Biochemist: The site centres on a loop phenylalanine of the target, a 2Fe-2S ferredoxin, beside an acidic helix. Here are the sequences.

Target: MPSVIFVKRDGSEVTIEADAGLSVMEIGRDNGIGLEGTCGGSLSCATCHVVVDEAWVEKTGAPSADEEDMLDLAFGLEDTSRLGCQIKMTDDLDGLKLRLPDDD

Starting minibinder: HRFERRRRRRRLERDARRMLRKLEKLREKVRDEEMAREARELRRRLRRAMRNPGGAEEYRERLKRLQRQLIRIYAIYLARRRQ

The two are predicted to dock like this:
């Protein structure tokens, strides 16, 4: 079972084991790390905004044009920002590390 | 923590400018009259907020409310484009 590492805003890390096929948004939302997903992954919100660790950017791939459009509306956008609902866990992403964006 | 508040304000201003640019592009693409009216009203509110931001926390809350409205309009636009 692959795992995801979430870095909270205080710098602490939470490792969550989750079935392949679940999105990062579903994993984070369902395990209480402070990640939302109010639209359920339909690209009609930006509440699942995560920042992908640079070591993982290539494996998570590039966002689609629709994801980029919605992501541009997120606060605290960073170079490796993604919407967590658009990243689905695979065995190749075991150990995927991301953090929550700065919440001014 | 004065430096953190100043950095927060600059970040909010950057986010607001990005929202305005996206809203301007949306207005160029929208053909539905009701959606166009909503986009125009949202633009007026956003520009007003940017001209008179007030305190950083209040500005953040106002921008968050405007952001949610812009996201709603944009999501409807995207959904209609897929049809």
């Amino acid at each position: 079972m692959p795992s995801v590492i979430f870095v909270k805003r205080d710098g602490s890390e939470v490792t969550i084991e989750a079935d392949a096929g679940l999105s990062v948004m579903e994993i984070g939302r369902d395990n209480g790390i402070g990640l939302e997903g109010t639209c359920g992954g339909s690209l009609s919100c930006a509440t699942c905004h995560v920042v992908v660790d640079e070591a993982w950017v290539e494996k998570t791939g590039a966002p689609s044009a629709d994801e980029e459009d919605m992501l541009d509306l997120a606060f605290g956008l960073e170079d490796t920002s993604r919407l967590g609902c658009q990243i689905k866990m695979t065995d190749d992403l075991d150990g995927l590390k991301l953090r929550l964006p700065d919440d001014d | 923590h004065r430096f953190e508040r100043r950095r927060r304000r600059r970040r909010l201003e950057r986010d607001a400018r990005r929202m305005l640019r996206k809203l301007e592009k949306l207005r160029e693409k929208v053909r539905d009259e009701e959606m166009a009216r909503e986009a125009r009203e949202l633009r007026r509110r956003l520009r007003r907020a940017m001209r008179n931001p007030g305190g950083a926390e209040e500005y953040r809350e106002r921008l968050k409310r405007l952001q949610r409205q812009l996201i709603r309009i944009y999501a409807i636009y995207l959904a209609r484009r897929r049809q």

Structural biologist: That is the target's Phe75, facing binder helices 1 and 3. All structures and binding effects here are computed, with nothing measured. Each round mutates the parent, the best binder so far.

Biochemist: Does Asp15Tyr with Leu63Ser outperform the starting design?

Structural biologist: It is predicted to underperform badly. Both original residues touch the target's Phe75, and Asp15 hydrogen-bonds to its Gly76 backbone. The variant has no reliable placement, and either mutation could be responsible.

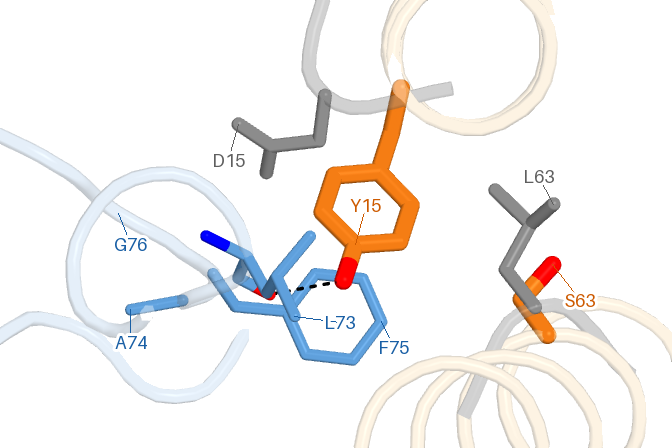
Asp15Tyr and Leu63Ser near target Phe75 and Gly76, with old side chains gray, new ones orange and target residues blue. Each close-up shows one of several predicted models, with close polar atoms joined by dashes; the text goes by what most predictions agree on, which may be fewer bonds.

Biochemist: Do Arg60Tyr, Leu78Ile and Arg81Lys together tighten binding?

Structural biologist: Yes, in the prediction, making this the parent. On helix 3, Tyr60 keeps arginine's contact with target Asp104 and adds Phe75, plausibly a good aromatic pairing. Ile78 settles against target Asp66, and Lys81 preserves the salt bridge there, though binder Met19 slips from Phe75. No mutation can be credited alone.

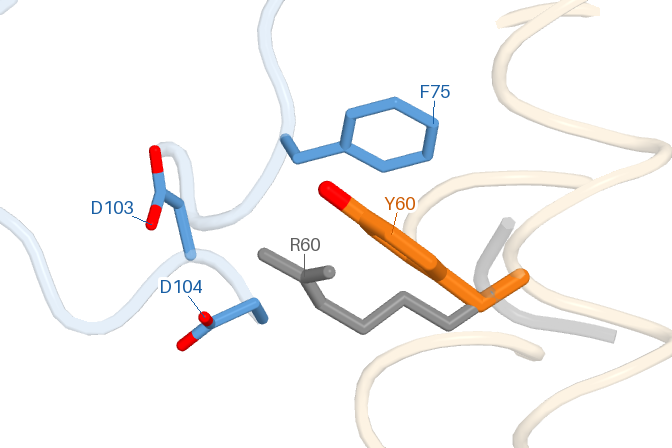
Arg60Tyr near target Phe75 and Asp104.

Biochemist: What's the verdict on Glu24Gly?

Structural biologist: Favourable: predicted binding improves, and it carries forward. Neither residue at this helix 1 position keeps contact with the target, so the contacts don't explain the gain.

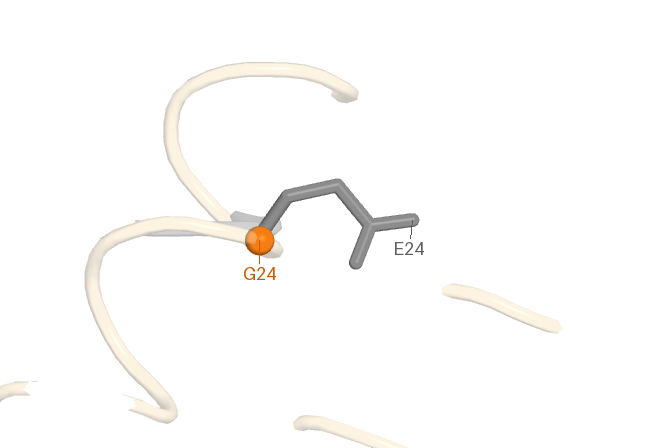
Glu24Gly, with no target residue near enough to draw.

Biochemist: How does Arg18Lys affect affinity?

Structural biologist: Predicted affinity decreases. From helix 1, Arg18 hydrogen-bonds to the target backbone at Asp72 and Ala74 and lies against Leu77. Lysine merely touches Asp72. The charge is unchanged, so arginine's broad, forked hydrogen-bonding tip probably matters.

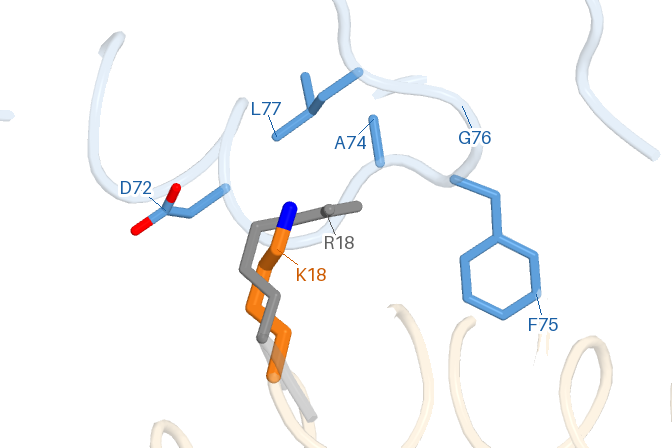
Arg18Lys near target Asp72, Ala74 and Leu77.

Biochemist: Which way does binding move for Arg18Glu with Met19Arg?

Structural biologist: Steeply downward in the model, with no dependable bound arrangement. Glutamate cannot donate Arg18's hydrogen bonds and may repel target Asp72, while arginine puts a charge where Met19 grazes target Phe75. Either could hurt.

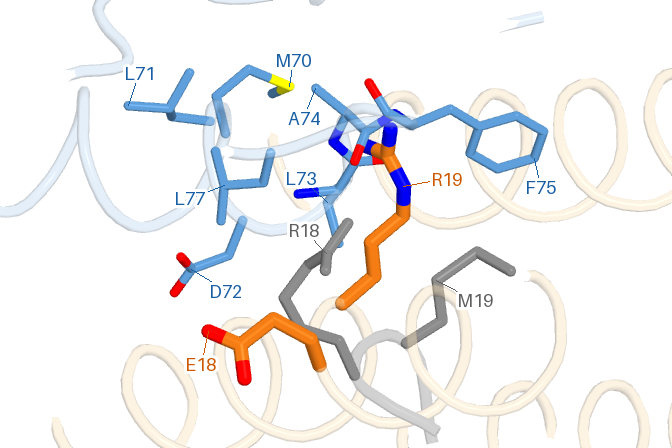
Arg18Glu and Met19Arg laid onto the parent's pose, near target Asp72, Ala74 and Phe75.

Biochemist: Is Lys25Glu with Ala75Met enhancing, reducing or neutral?

Structural biologist: Affinity-enhancing by prediction, so both stay. Binder position 25 has no lasting target contact either way, and Met75 on helix 3 meets target Ser44, as alanine does. Elsewhere, binder Arg8 and Arg11 gain backbone hydrogen bonds to target Asp104 and Asp102 respectively, and binder Tyr74 bonds to Asp69, while some packing is lost. Those bonds may explain the gain, but neither mutation is isolated.

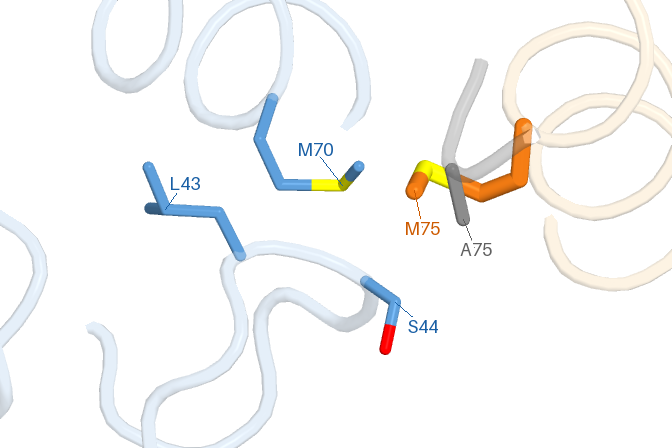
Ala75Met near target Leu43, Ser44 and Met70.

Biochemist: Does Arg18Gln outperform this parent?

Structural biologist: No, its predicted binding is far weaker. Glutamine keeps the backbone bond to target Asp72 but loses Ala74 and Leu77. Like lysine, it seems unable to span the loop as arginine does.

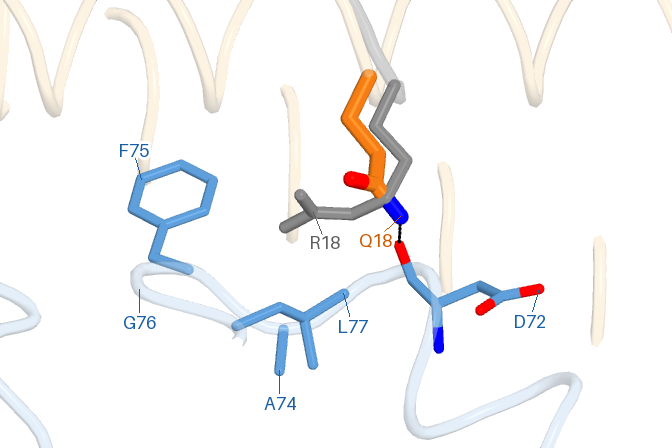
Arg18Gln near target Asp72, Ala74 and Leu77.

Biochemist: Does Arg8Leu with Leu70Tyr bind more tightly?

Structural biologist: Much less tightly, the model says. Leu8 only brushes target Asp104, losing arginine's hydrogen bond, and binder Arg11's salt bridge there goes too. Tyr70 still meets target Leu73, as leucine does. A weakened hold on the target's acidic tail is plausible, though the bulkier tyrosine may contribute.

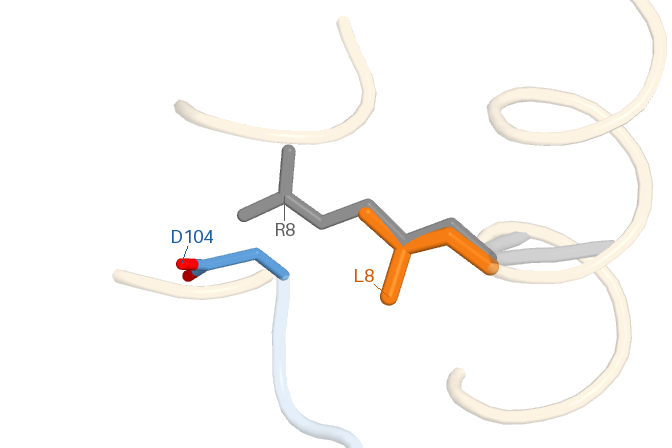
Arg8Leu near target Asp104.

Biochemist: And the verdict on Ile71Asn with Arg82Glu?

Structural biologist: Very unfavourable: predicted binding is much weaker, and the placement becomes uncertain. In the parent, Ile71 covers target Met70 and Leu73, and Arg82 salt-bridges to target Asp66. A polar group on that greasy patch, or an acid facing an acid, could each be costly.

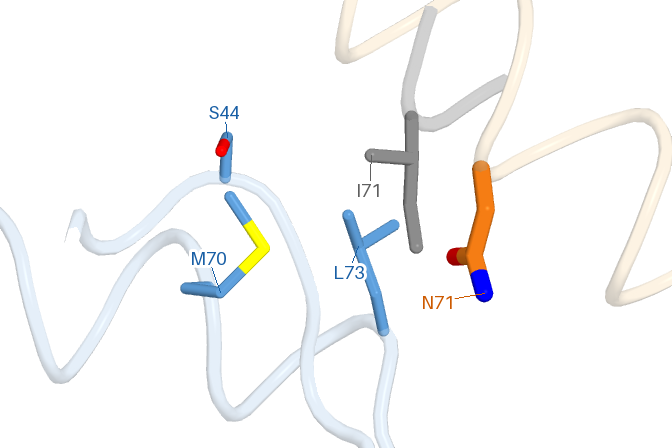
Ile71Asn near target Met70 and Leu73.

Biochemist: What does Met19Phe do to affinity?

Structural biologist: Computed affinity increases, giving a new parent. Where methionine only skims target Phe75, the ring nestles against target Leu73, Ala74 and Phe75, apparently filling spare hydrophobic space. Binder Lys22 and Tyr74 also regain packing against target Asp69 and Leu73, respectively.

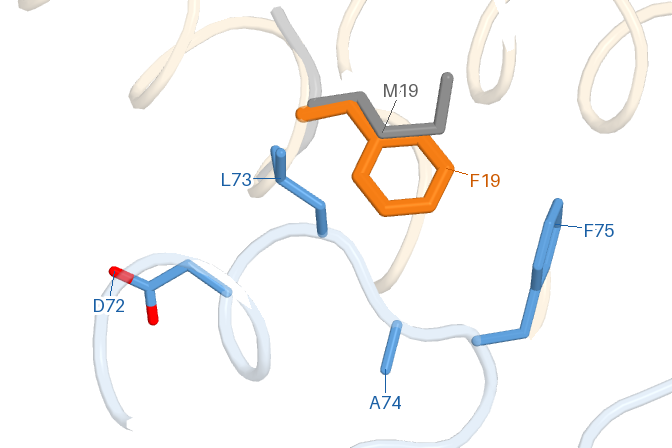
Met19Phe near target Leu73, Ala74 and Phe75.

Biochemist: In which direction does Tyr74Lys shift binding?

Structural biologist: No appreciable change is predicted, so tyrosine stays. Lysine trades a hydrogen bond to target Asp69 for a salt bridge and still touches Met70, but loses Leu73. Binder Arg82's bridge to Asp66 also disappears, so gains and losses may cancel.

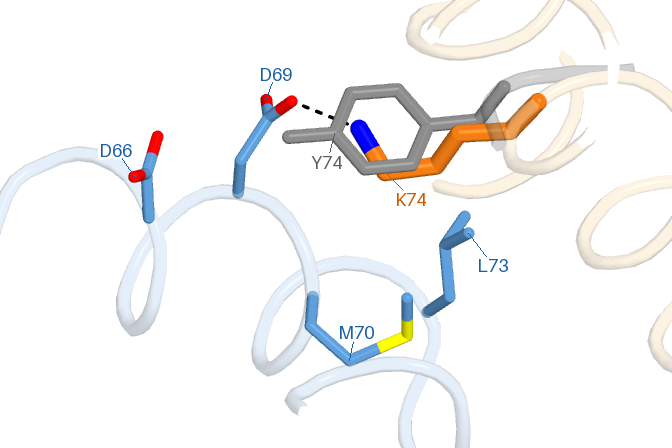
Tyr74Lys near target Asp69, Met70 and Leu73.

Biochemist: How would you classify Leu63Ile?

Structural biologist: As affinity-reducing, in the prediction. Both isomers touch target Phe75 from helix 3, although binder Lys22 loses packing against Asp69. Isoleucine's branch near the backbone may fit less well, but the contacts give no clear cause.

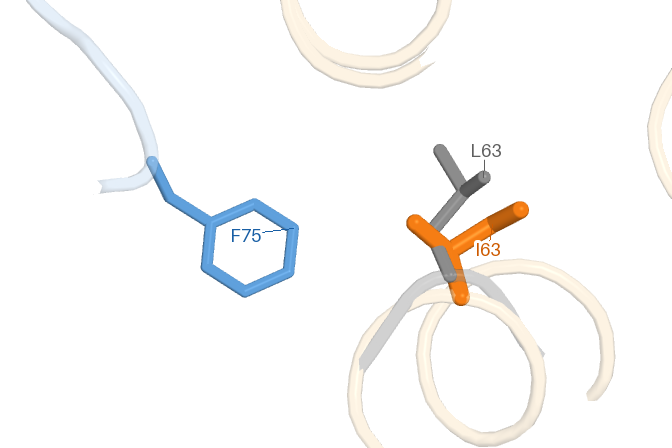
Leu63Ile near target Phe75.

Biochemist: Does Asp15Glu outperform the parent?

Structural biologist: It falls far short in predicted binding. Glutamate keeps the target's Phe75 contact and Gly76 hydrogen bond, but binder Arg11 loses Asp102 and Phe19 loses Ala74, despite new contacts at target Asp66. The extra length may nudge helix 1 out of position.

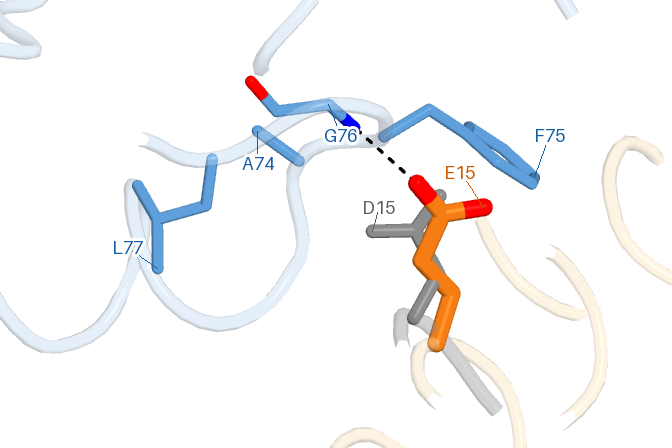
Asp15Glu near target Phe75 and Gly76.

Biochemist: Does Lys64Arg bind more tightly?

Structural biologist: About as tightly, by prediction, so lysine remains. Both lie against target Phe75, suggesting that either long, basic side chain serves at this helix 3 position.

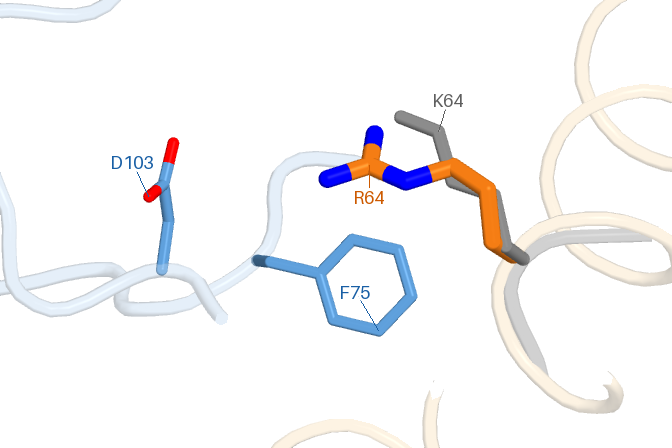
Lys64Arg near target Phe75 and Asp103.

Biochemist: What's the verdict on Leu70Ala with Ile78Met?

Structural biologist: Unfavourable, with weaker predicted binding. Ala70 still touches target Leu73, but with less surface than leucine, and binder Tyr74 loses that contact. Met78 reaches target Asp66, which isoleucine no longer does, and Lys81 bridges to it again. Thinner cover over Leu73 may outweigh those gains, though the mutations aren't separated.

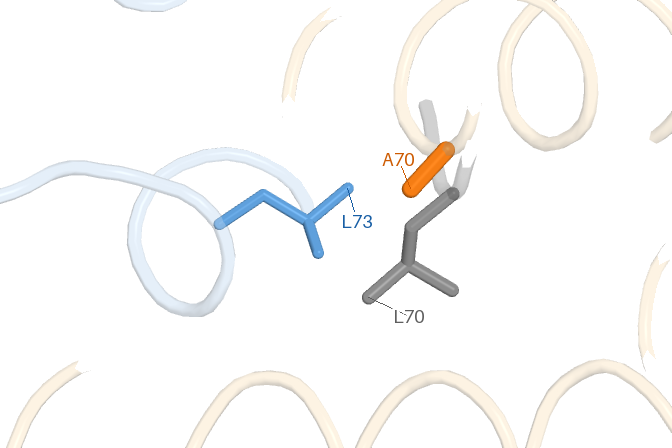
Leu70Ala near target Leu73.

Biochemist: What effect does Asp15Asn have on affinity?

Structural biologist: Modelled affinity decreases. Asparagine retains the target's Phe75 and Gly76, yet binder Leu12 shifts from Phe75 to Asp104, Arg8 swaps its backbone bond for a salt bridge, and Arg11 loses its bond to Asp102. Since glutamate also falls short, both aspartate's charge and its length seem to count.

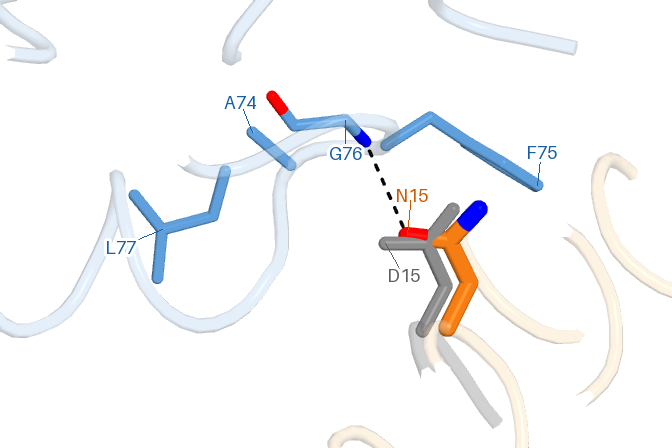
Asp15Asn near target Phe75 and Gly76.

Biochemist: Which design comes out best overall?

Structural biologist: The parent carrying Met19Phe, Glu24Gly, Lys25Glu, Arg60Tyr, Ala75Met, Leu78Ile and Arg81Lys. It is predicted to bind far better than the start, with a confidently modelled interface.

Final design: HRFERRRRRRRLERDARRFLRKLGELREKVRDEEMAREARELRRRLRRAMRNPGGAEEYYERLKRLQRQLIRIYMIYIARKRQ

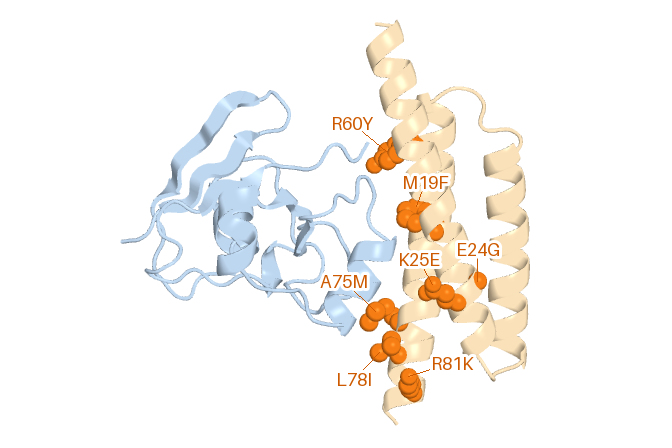
The final complex, target pale blue and binder pale orange, with side chains that differ from the start as orange spheres.

Biochemist: So what does this target want from a binder?

Structural biologist: The predictions favour a close hydrophobic fit around its Phe75 and Leu73. Binder Phe19 touches both, Leu12, Tyr60 and Leu63 surround Phe75, and Leu70 and Ile71 cover Leu73. The target's loop backbone calls for precise hydrogen-bonding partners: binder Asp15 and Arg18, with Gln67 bonding at Leu73.

Around that core, basic residues suit the target's acids: binder Arg8 and Arg11 at the tail, Lys22 at Asp69 and Asp72, and Arg82 at Asp66. Binder position 64 accepts lysine or arginine, and 74 tyrosine or lysine.

Avoid replacing binder Asp15, Arg18 or Leu63, even conservatively. Shrinking the hydrophobic core, making it polar or removing the flanking arginines also looks risky, though that evidence comes only from paired mutations.